The starting design is a nanobody, a single antibody domain that binds through three loops, CDR1 to CDR3. Its target is the putative ribonuclease P 14 subunit from Ixodidae, the hard ticks. Every structure and outcome below was computed from modelled interfaces, and none was measured in an experiment, so whether any of these designs really binds is unknown. Residues are numbered sequentially along each chain shown, not by an antibody scheme.

Target sequence: MANPKNNFHIVCRPQYVYMDASLNFEEPQEDIDASIFKFVIVQALKKLFGEVGASVTVDVLRFRESDLRAYLRVRSSNLVRLWSSLTLASSYNGKPCFFRIYKVKLLLQPF

Starting binder sequence: QVQLQESGGGLVQAGGSLRLSCAVSGSNDIIFDVGWYRQAPGKQREFVASIDLDGDTDYRDSVKGRFTISRDNAKNTVYLQMNSLKPEDTAVYYCNALIIPRRNLGLGYDYWGQGTQVTVSS

In the computed complex, all three loops met a target face that is both basic and greasy. In CDR1, the binder's F32 packed on the target's Y18, Y71, K105 and L107, while D33 formed a salt bridge with R62 and a hydrogen bond to Y71. In CDR2, D52, D54 and D56 paired with the lysines K103 and K105, and D58 paired with R64 and R69. In CDR3, I100 packed on Y18 and L107, L105 lay against Y16 and L107 to Q109, N96 and D110 engaged R62, and the backbones of R102, R103, L105 and G106 supplied hydrogen bonds. The framework residue F47 packed on R64.

**Step 1: R103→S, G106→L, D110→E**

The R103→S, G106→L, D110→E variant's predicted grip on the target was far looser than before, so the starting design remained the best design so far. In that design, the backbones of R103 and G106 hydrogen-bonded to the target's Q109 and R73, and D110 formed a salt bridge with R62. The variant had no reliably modelled placement, so its new contacts cannot be read. Leucine is much bulkier than glycine and may not have fitted at 106, but the three edits were not separated.

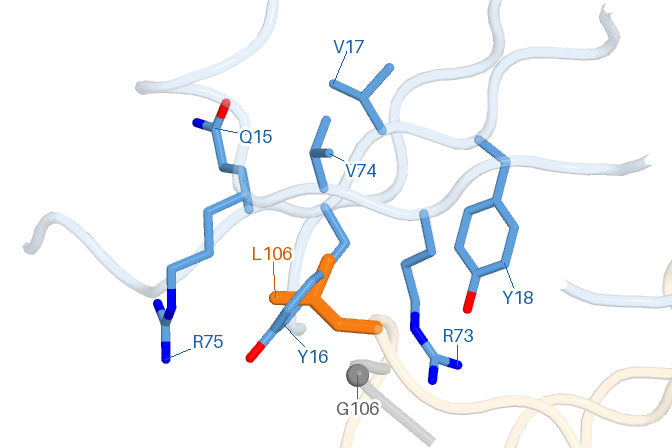
G106→L laid onto the earlier design's pose, near the target's Y16, Y18 and R73 (old side chain gray, new one orange, target residues blue). Dashes in these pictures mark polar contacts in a single prediction; the text follows the consensus of the predictions, so the two can differ.

**Step 2: F32→Y, D54→I, R103→K**

Change: F32→Y, D54→I and R103→K. Predicted effect on the binder's hold on the target: much looser. The starting design was kept. There, F32 packed on Y18, Y71, K105 and L107, D54 formed a salt bridge with K105, and R103 gave a backbone hydrogen bond to Q109. Again the variant could not be placed with confidence. Isoleucine has no charge to offer a lysine, which may have contributed, though the blame cannot be divided among the three.

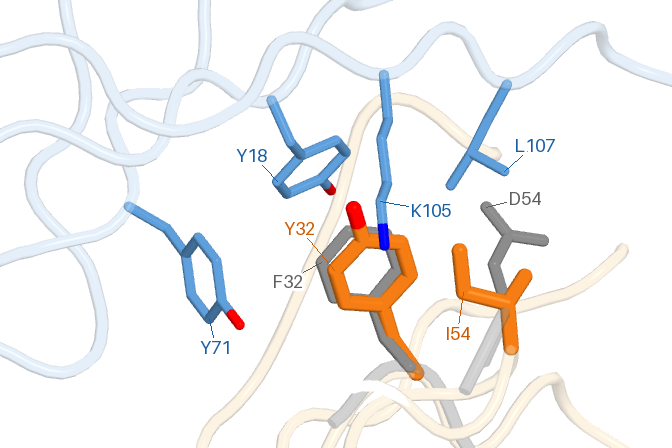
F32→Y and D54→I, with the target's Y18, Y71, K105 and L107.

**Step 3: R103→Y**

Note: R103→Y is expected to leave the complex with the target about unchanged. The edit was not carried forward. R103 had touched the target through a backbone hydrogen bond to Q109; Y103 only grazed that residue. Since losing the bond cost nothing noticeable, this contact probably contributed little.

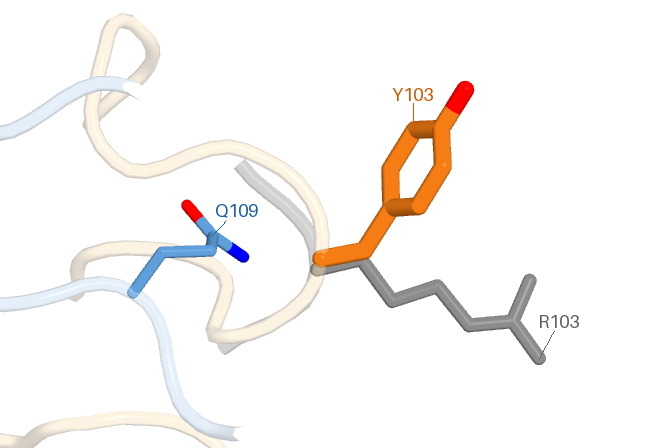
R103→Y beside the target's Q109.

**Step 4: D33→N, N96→S, L107→R**

Following D33→N, N96→S and L107→R, the binder–target complex showed improved predicted binding, and all three edits were carried forward into a new best design so far. D33 had held R62 by a salt bridge; N33 gave up that charge pair but kept hydrogen bonds to R62 and Y71 and packed on both. S96 hydrogen-bonded to R62 through backbone and side chain, where N96 had bonded and packed. R107 only brushed Y18 and R73. Nearby, D54 and D56 gained salt bridges with K103, while D52 and D56 lost theirs with K105. Asparagine's polar amide can plausibly stand in for the acid beside an arginine, but the gain belongs to the three edits jointly.

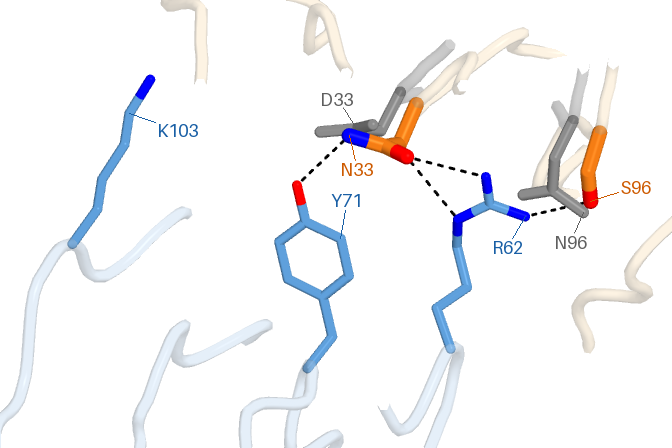
D33→N and N96→S, with the target's R62, Y71 and K103.

**Step 5: L53→F**

In silico, L53→F should raise affinity for the target, and it was carried forward. L53, in CDR2, had scarcely met K105, whereas F53 packed on both K105 and L107. D52 and D56 regained salt bridges with K105, and D52 added a hydrogen bond to Y71, although N33 lost its contacts with Y71. The larger, aromatic side chain probably covers more of this greasy patch and the lysine beside it.

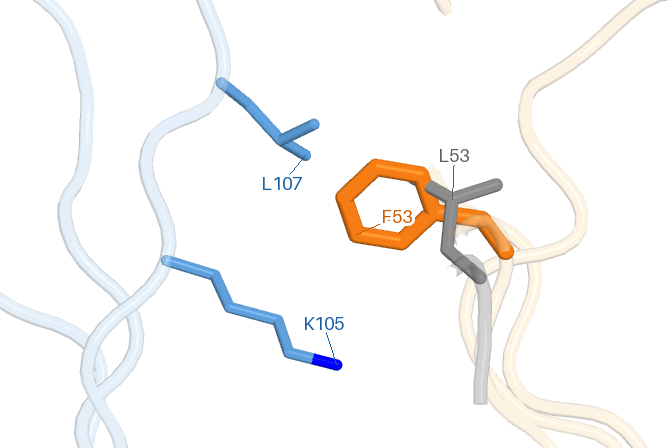
L53→F against the target's K105 and L107.

**Step 6: N33→L, D56→E, G108→M**

The variant with N33→L, D56→E and G108→M had a far looser predicted grip on the target than the best design so far, which stayed as it was. N33's hydrogen bond to R62 gave way to packing by L33 on R62 and Y71. E56 kept its salt bridge with K103 but lost the one with K105. M108 packed on Y18 and L61, where G108 had only grazed R73, while L98 lost its packing on L61 and L105 its packing on L107. Leucine cannot replace asparagine's hydrogen bond, one possible cause among three edits made together.

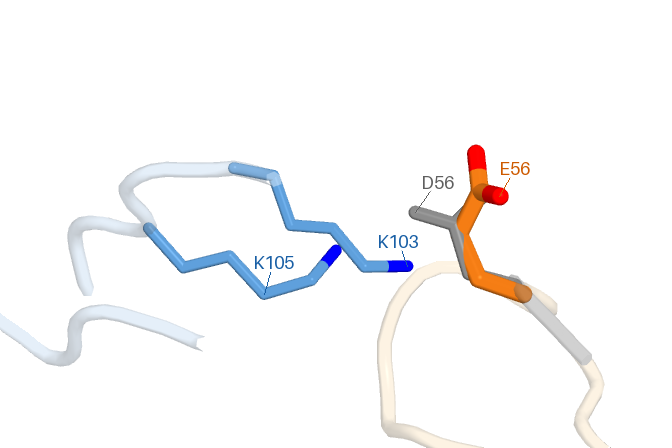
D56→E beside the target's K103 and K105.

**Step 7: D54→S, S96→Y, I100→L**

Change: D54→S, S96→Y and I100→L. Predicted effect on the binder's hold on the target: much looser, and none of the edits was kept. Before them, D54 packed on and paired with K105, S96 hydrogen-bonded to R62, and I100 packed on Y18 and L107. The variant yielded no dependable placement. Tyrosine is far larger than serine and may have been hard to accommodate at 96, but the trial does not isolate it.

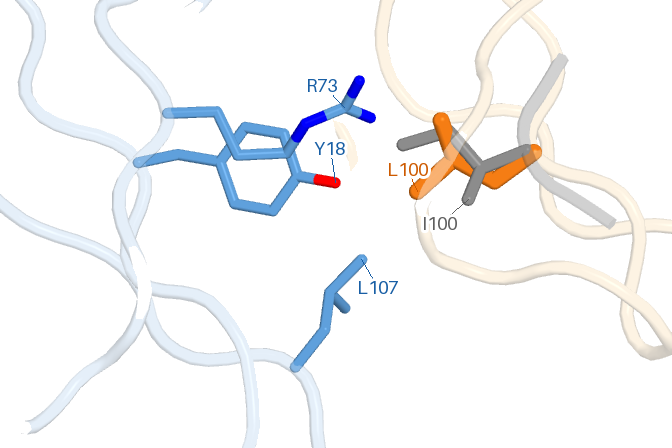
I100→L laid onto the earlier design's pose, near the target's Y18, R73 and L107.

**Step 8: P101→A**

Note: P101→A is expected to weaken the complex with the target. The best design so far kept its proline. Neither P101 nor A101 had a steady contact with the target, but the backbone hydrogen bond from R107 to R73 disappeared. Proline stiffens a chain, so alanine may have loosened the shape of CDR3.

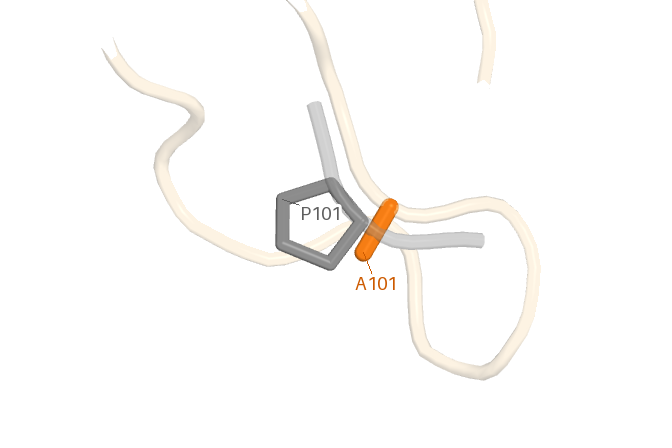
P101→A in CDR3, with no target residue close enough to be drawn.

**Step 9: N33→Y, G35→I, R107→H**

Following N33→Y, G35→I and R107→H, the binder–target complex showed badly impaired predicted binding, and the edits were dropped. N33's hydrogen bond to R62 was replaced by packing of Y33 on Y71. I35 packed on R62, which G35 had only grazed, and H107 lacked the backbone hydrogen bond R107 had made to R73. D54 gained a salt bridge with K103 and L105 a backbone hydrogen bond to Q109, but D52 lost its salt bridge with K105 and F53 its packing on L107. The added bulk at 33 and 35 may have disturbed the neighboring loops, though the three effects cannot be told apart.

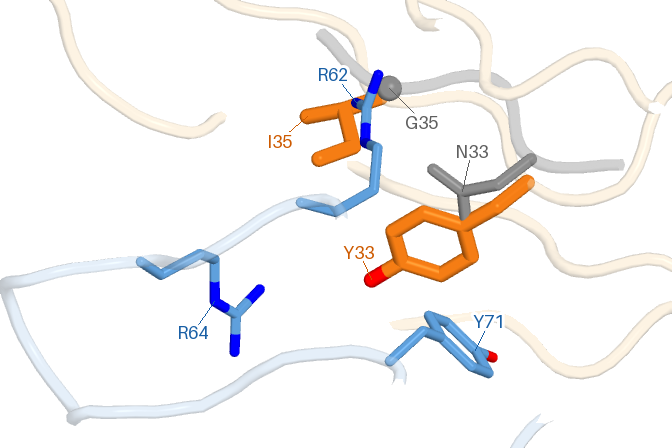
N33→Y and G35→I, with the target's R62, R64 and Y71.

**Step 10: D56→L**

In silico, D56→L should lower affinity for the target, and D56 was retained. The aspartate had formed salt bridges with K103 and K105; L56 merely packed on K103. N33 regained its hydrogen bond to and packing on Y71, while D52 lost its hydrogen bond to the same residue. The likely cause is the loss of a negative charge between two lysines.

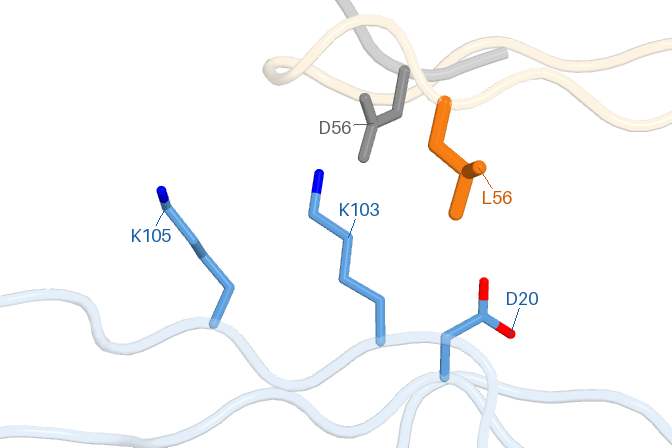
D56→L near the target's D20, K103 and K105.

**Step 11: I100→D**

The I100→D variant's predicted grip on the target was far looser than before, so I100 stayed. D100 still packed on Y18 and L107, as isoleucine had, and even added a hydrogen bond to Y18. Meanwhile L105 lost its packing on L107 and Q109 and its backbone hydrogen bond to R73. A charged side chain is probably costly to bury against a leucine and a tyrosine.

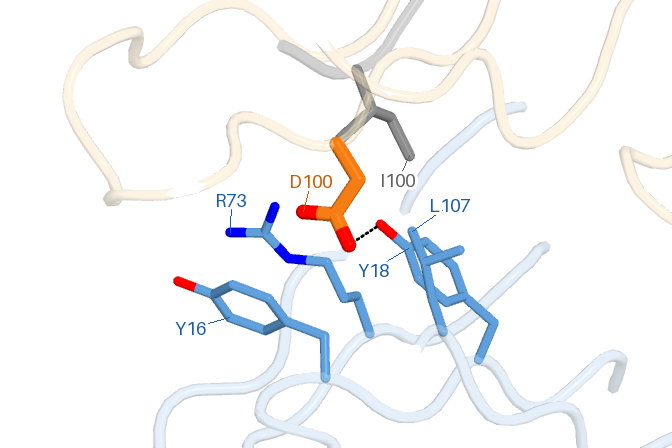
I100→D, with the target's Y16, Y18, R73 and L107.

**Step 12: I30→V, D58→T, G108→N**

Change: I30→V, D58→T and G108→N. Predicted effect on the binder's hold on the target: tighter. All three were carried forward into a new best design so far. V30 packed on L107, which I30 had hardly met, and N108 packed on L61 and hydrogen-bonded to R73, which G108 had only grazed. T58, however, merely skimmed R64 and R69, where D58 had formed salt bridges with both, and L105 lost its packing on L107. The new contacts at 30 and 108 may have outweighed those losses, but this step alone cannot assign the credit.

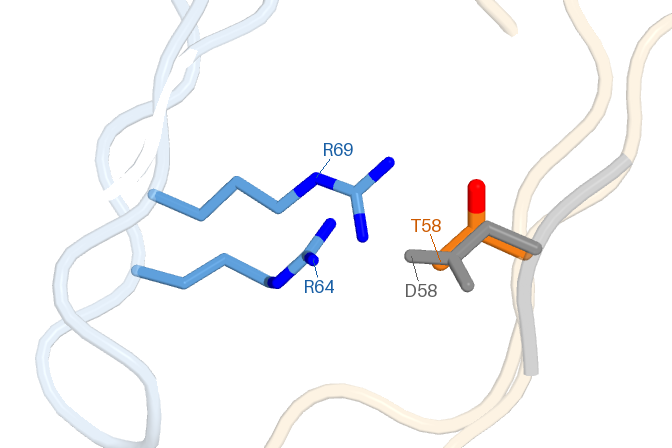
D58→T beside the target's R64 and R69.

**Step 13: N108→S**

Note: N108→S is expected to leave the complex with the target about unchanged. N108 was kept in the best design so far. S108 only grazed L61 and R73, losing asparagine's packing and hydrogen bond. Those contacts therefore seem to have mattered little, perhaps because serine is also small and polar.

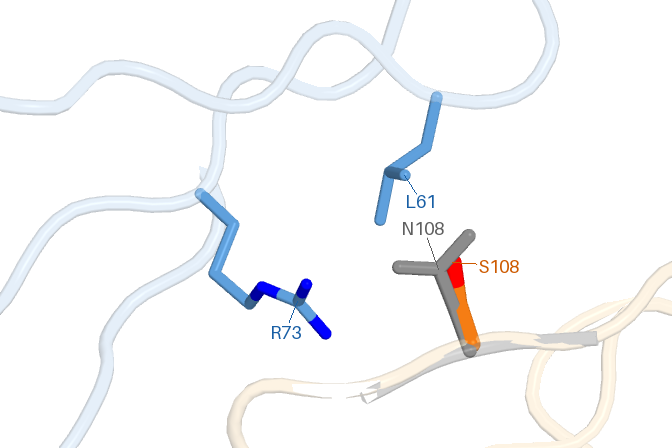
N108→S, with the target's L61 and R73.

**Step 14: D52→M, F53→I, D56→W**

Following D52→M, F53→I and D56→W, the binder–target complex showed severely impaired predicted binding, and the edits were discarded. The binder shifted on the target, and all three edited positions lost their steady contacts: D52 and D56 their salt bridges with the lysines, F53 its packing on K105 and L107. V30, F32 and I100 also came away from L107. Removing two negative charges from a lysine-rich site is a plausible cause, though F53→I changed at the same time.

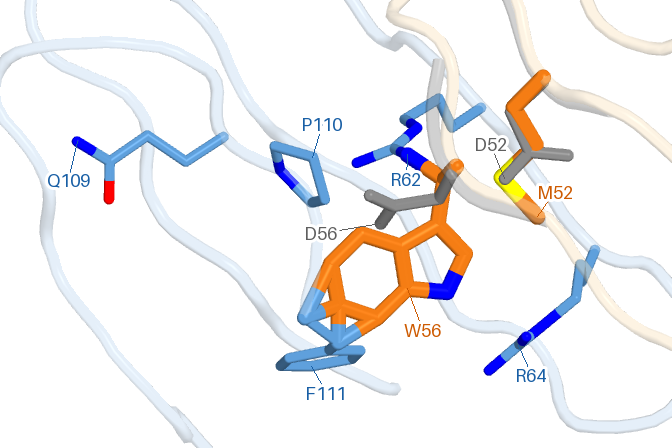
D56→W and D52→M, the old binder laid onto the new pose, near the target's R62, R64 and Q109 to F111.

**Step 15: D56→N, R107→Y, N108→L**

In silico, the combination of D56→N, R107→Y and N108→L should lower affinity for the target substantially, and the best design so far was unchanged. It had D56 paired with K103 and K105, R107 bonded through its backbone to R73, and N108 touching L61 and R73. No trustworthy placement emerged for the variant. Asparagine is similar in size to aspartate but uncharged, so the missing charge may have counted, with two other edits confusing the picture.

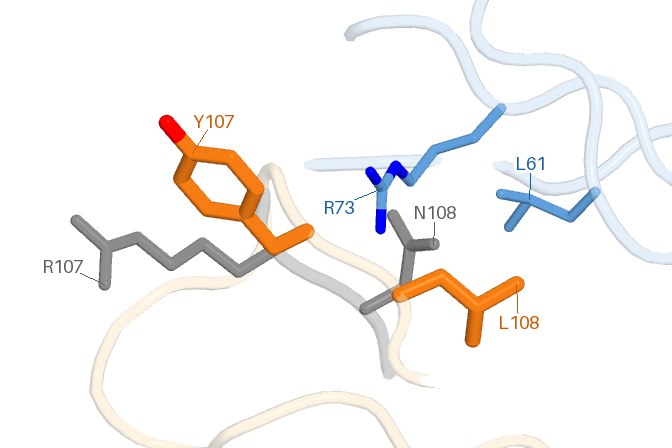
N108→L and R107→Y laid onto the earlier design's pose, with the target's L61 and R73.

**Step 16: T58→D**

The T58→D variant's predicted grip on the target was looser than before, so T58 stayed. This edit restored the original aspartate by itself, and with it the salt bridges to R64 and R69 that T58 lacked. D56 lost its packing on K103. The contacts do not explain why regaining two salt bridges should hurt; a cost of burying the charge is one possibility.

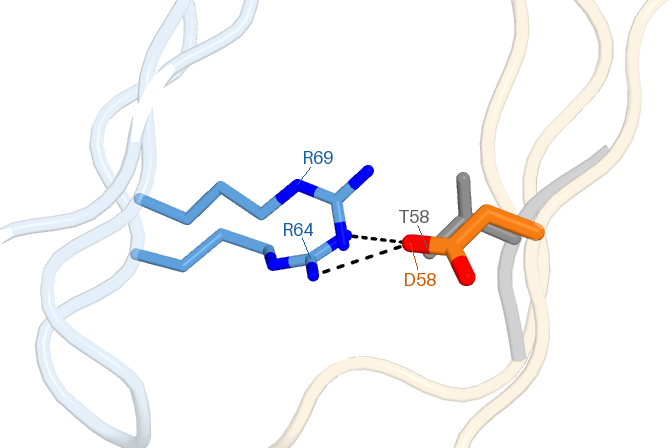
T58→D beside the target's R64 and R69.

**Step 17: D52→E, F53→I, L98→V**

Change: D52→E, F53→I and L98→V. Predicted effect on the binder's hold on the target: much looser. None was carried forward. D52 had bonded to Y71 and paired with K105, F53 had packed on K105 and L107, and L98 on L61 and R62. The variant's position on the target could not be modelled with confidence. Isoleucine and valine are smaller than the residues they replaced and may have covered less of the surface, but the share of each edit is unknown.

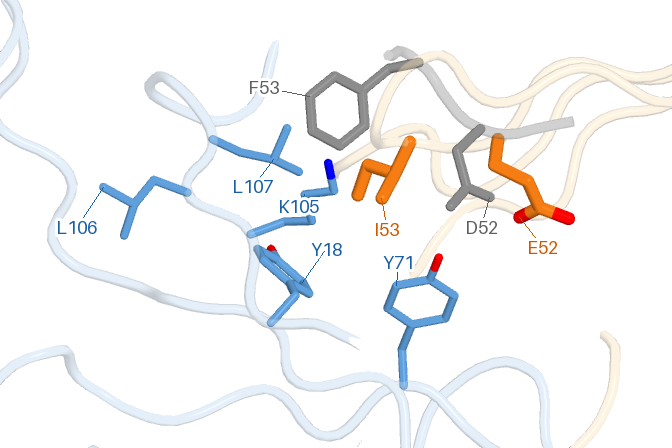
F53→I and D52→E, with the target's Y18, Y71, K105, L106 and L107.

**Step 18: I100→F**

Note: I100→F is expected to weaken the complex with the target greatly, and I100 was kept. F100 packed on Y18 as well as L107, whereas I100 in this design packed on L107 alone. D52 also gained packing on K105, but F32 lost its packing on L107. The bigger aromatic ring probably crowded its surroundings, so more contact did not mean a better prediction.

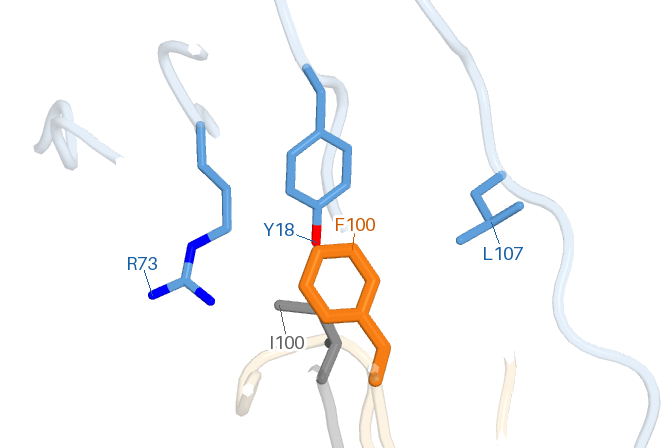
I100→F, with the target's Y18, R73 and L107.

**The best design and what the target wants**

The best design overall was the one reached in step 12. It carries I30→V, D33→N, L53→F, D58→T, N96→S, L107→R and G108→N, and its predicted binding is far better than that of the starting design.

Final binder sequence: QVQLQESGGGLVQAGGSLRLSCAVSGSNDVIFNVGWYRQAPGKQREFVASIDFDGDTTYRDSVKGRFTISRDNAKNTVYLQMNSLKPEDTAVYYCSALIIPRRNLGRNYDYWGQGTQVTVSS

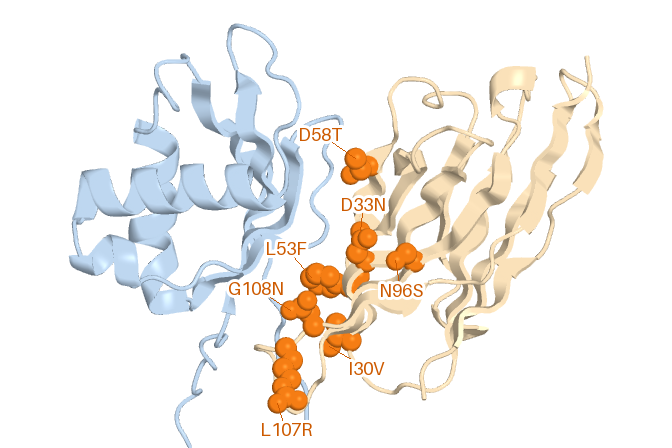
The whole final complex, with the target pale blue, the binder pale orange and the side chains that differ from the start shown as orange spheres.

The predictions favor a binder that sets acids against the target's lysines and well-fitted greasy side chains against its L107 patch. In CDR2, D56 should stay an aspartate facing K103 and K105: leucine alone was worse, and glutamate, tryptophan and asparagine all appeared in combinations that failed badly. D52 and D54 seem to serve the same lysines, though their replacements were tried only alongside other edits. Position 53 wants a large aromatic; phenylalanine beat leucine on its own, and isoleucine appeared only in two poor combinations.

Position 100 wants isoleucine. Aspartate and phenylalanine each did far worse alone, so both charge and excess bulk are best avoided there. F32 and V30 add to the same patch, but neither was tested singly.

Around R62, the final design uses N33, S96 and D110. Small polar residues at 33 and 96 came in with a favorable combination, while larger or greasy ones appeared only in unfavorable ones. P101 is worth keeping although it touches nothing, presumably for the shape it gives CDR3.

Not every contact is worth pursuing. Threonine was favored over aspartate at 58 despite the aspartate's two salt bridges, and changes at 103 and 108 that gave up hydrogen bonds made little difference. For this target, the predictions reward charge at the lysines and a close greasy fit at L107 more than the sheer number of contacts.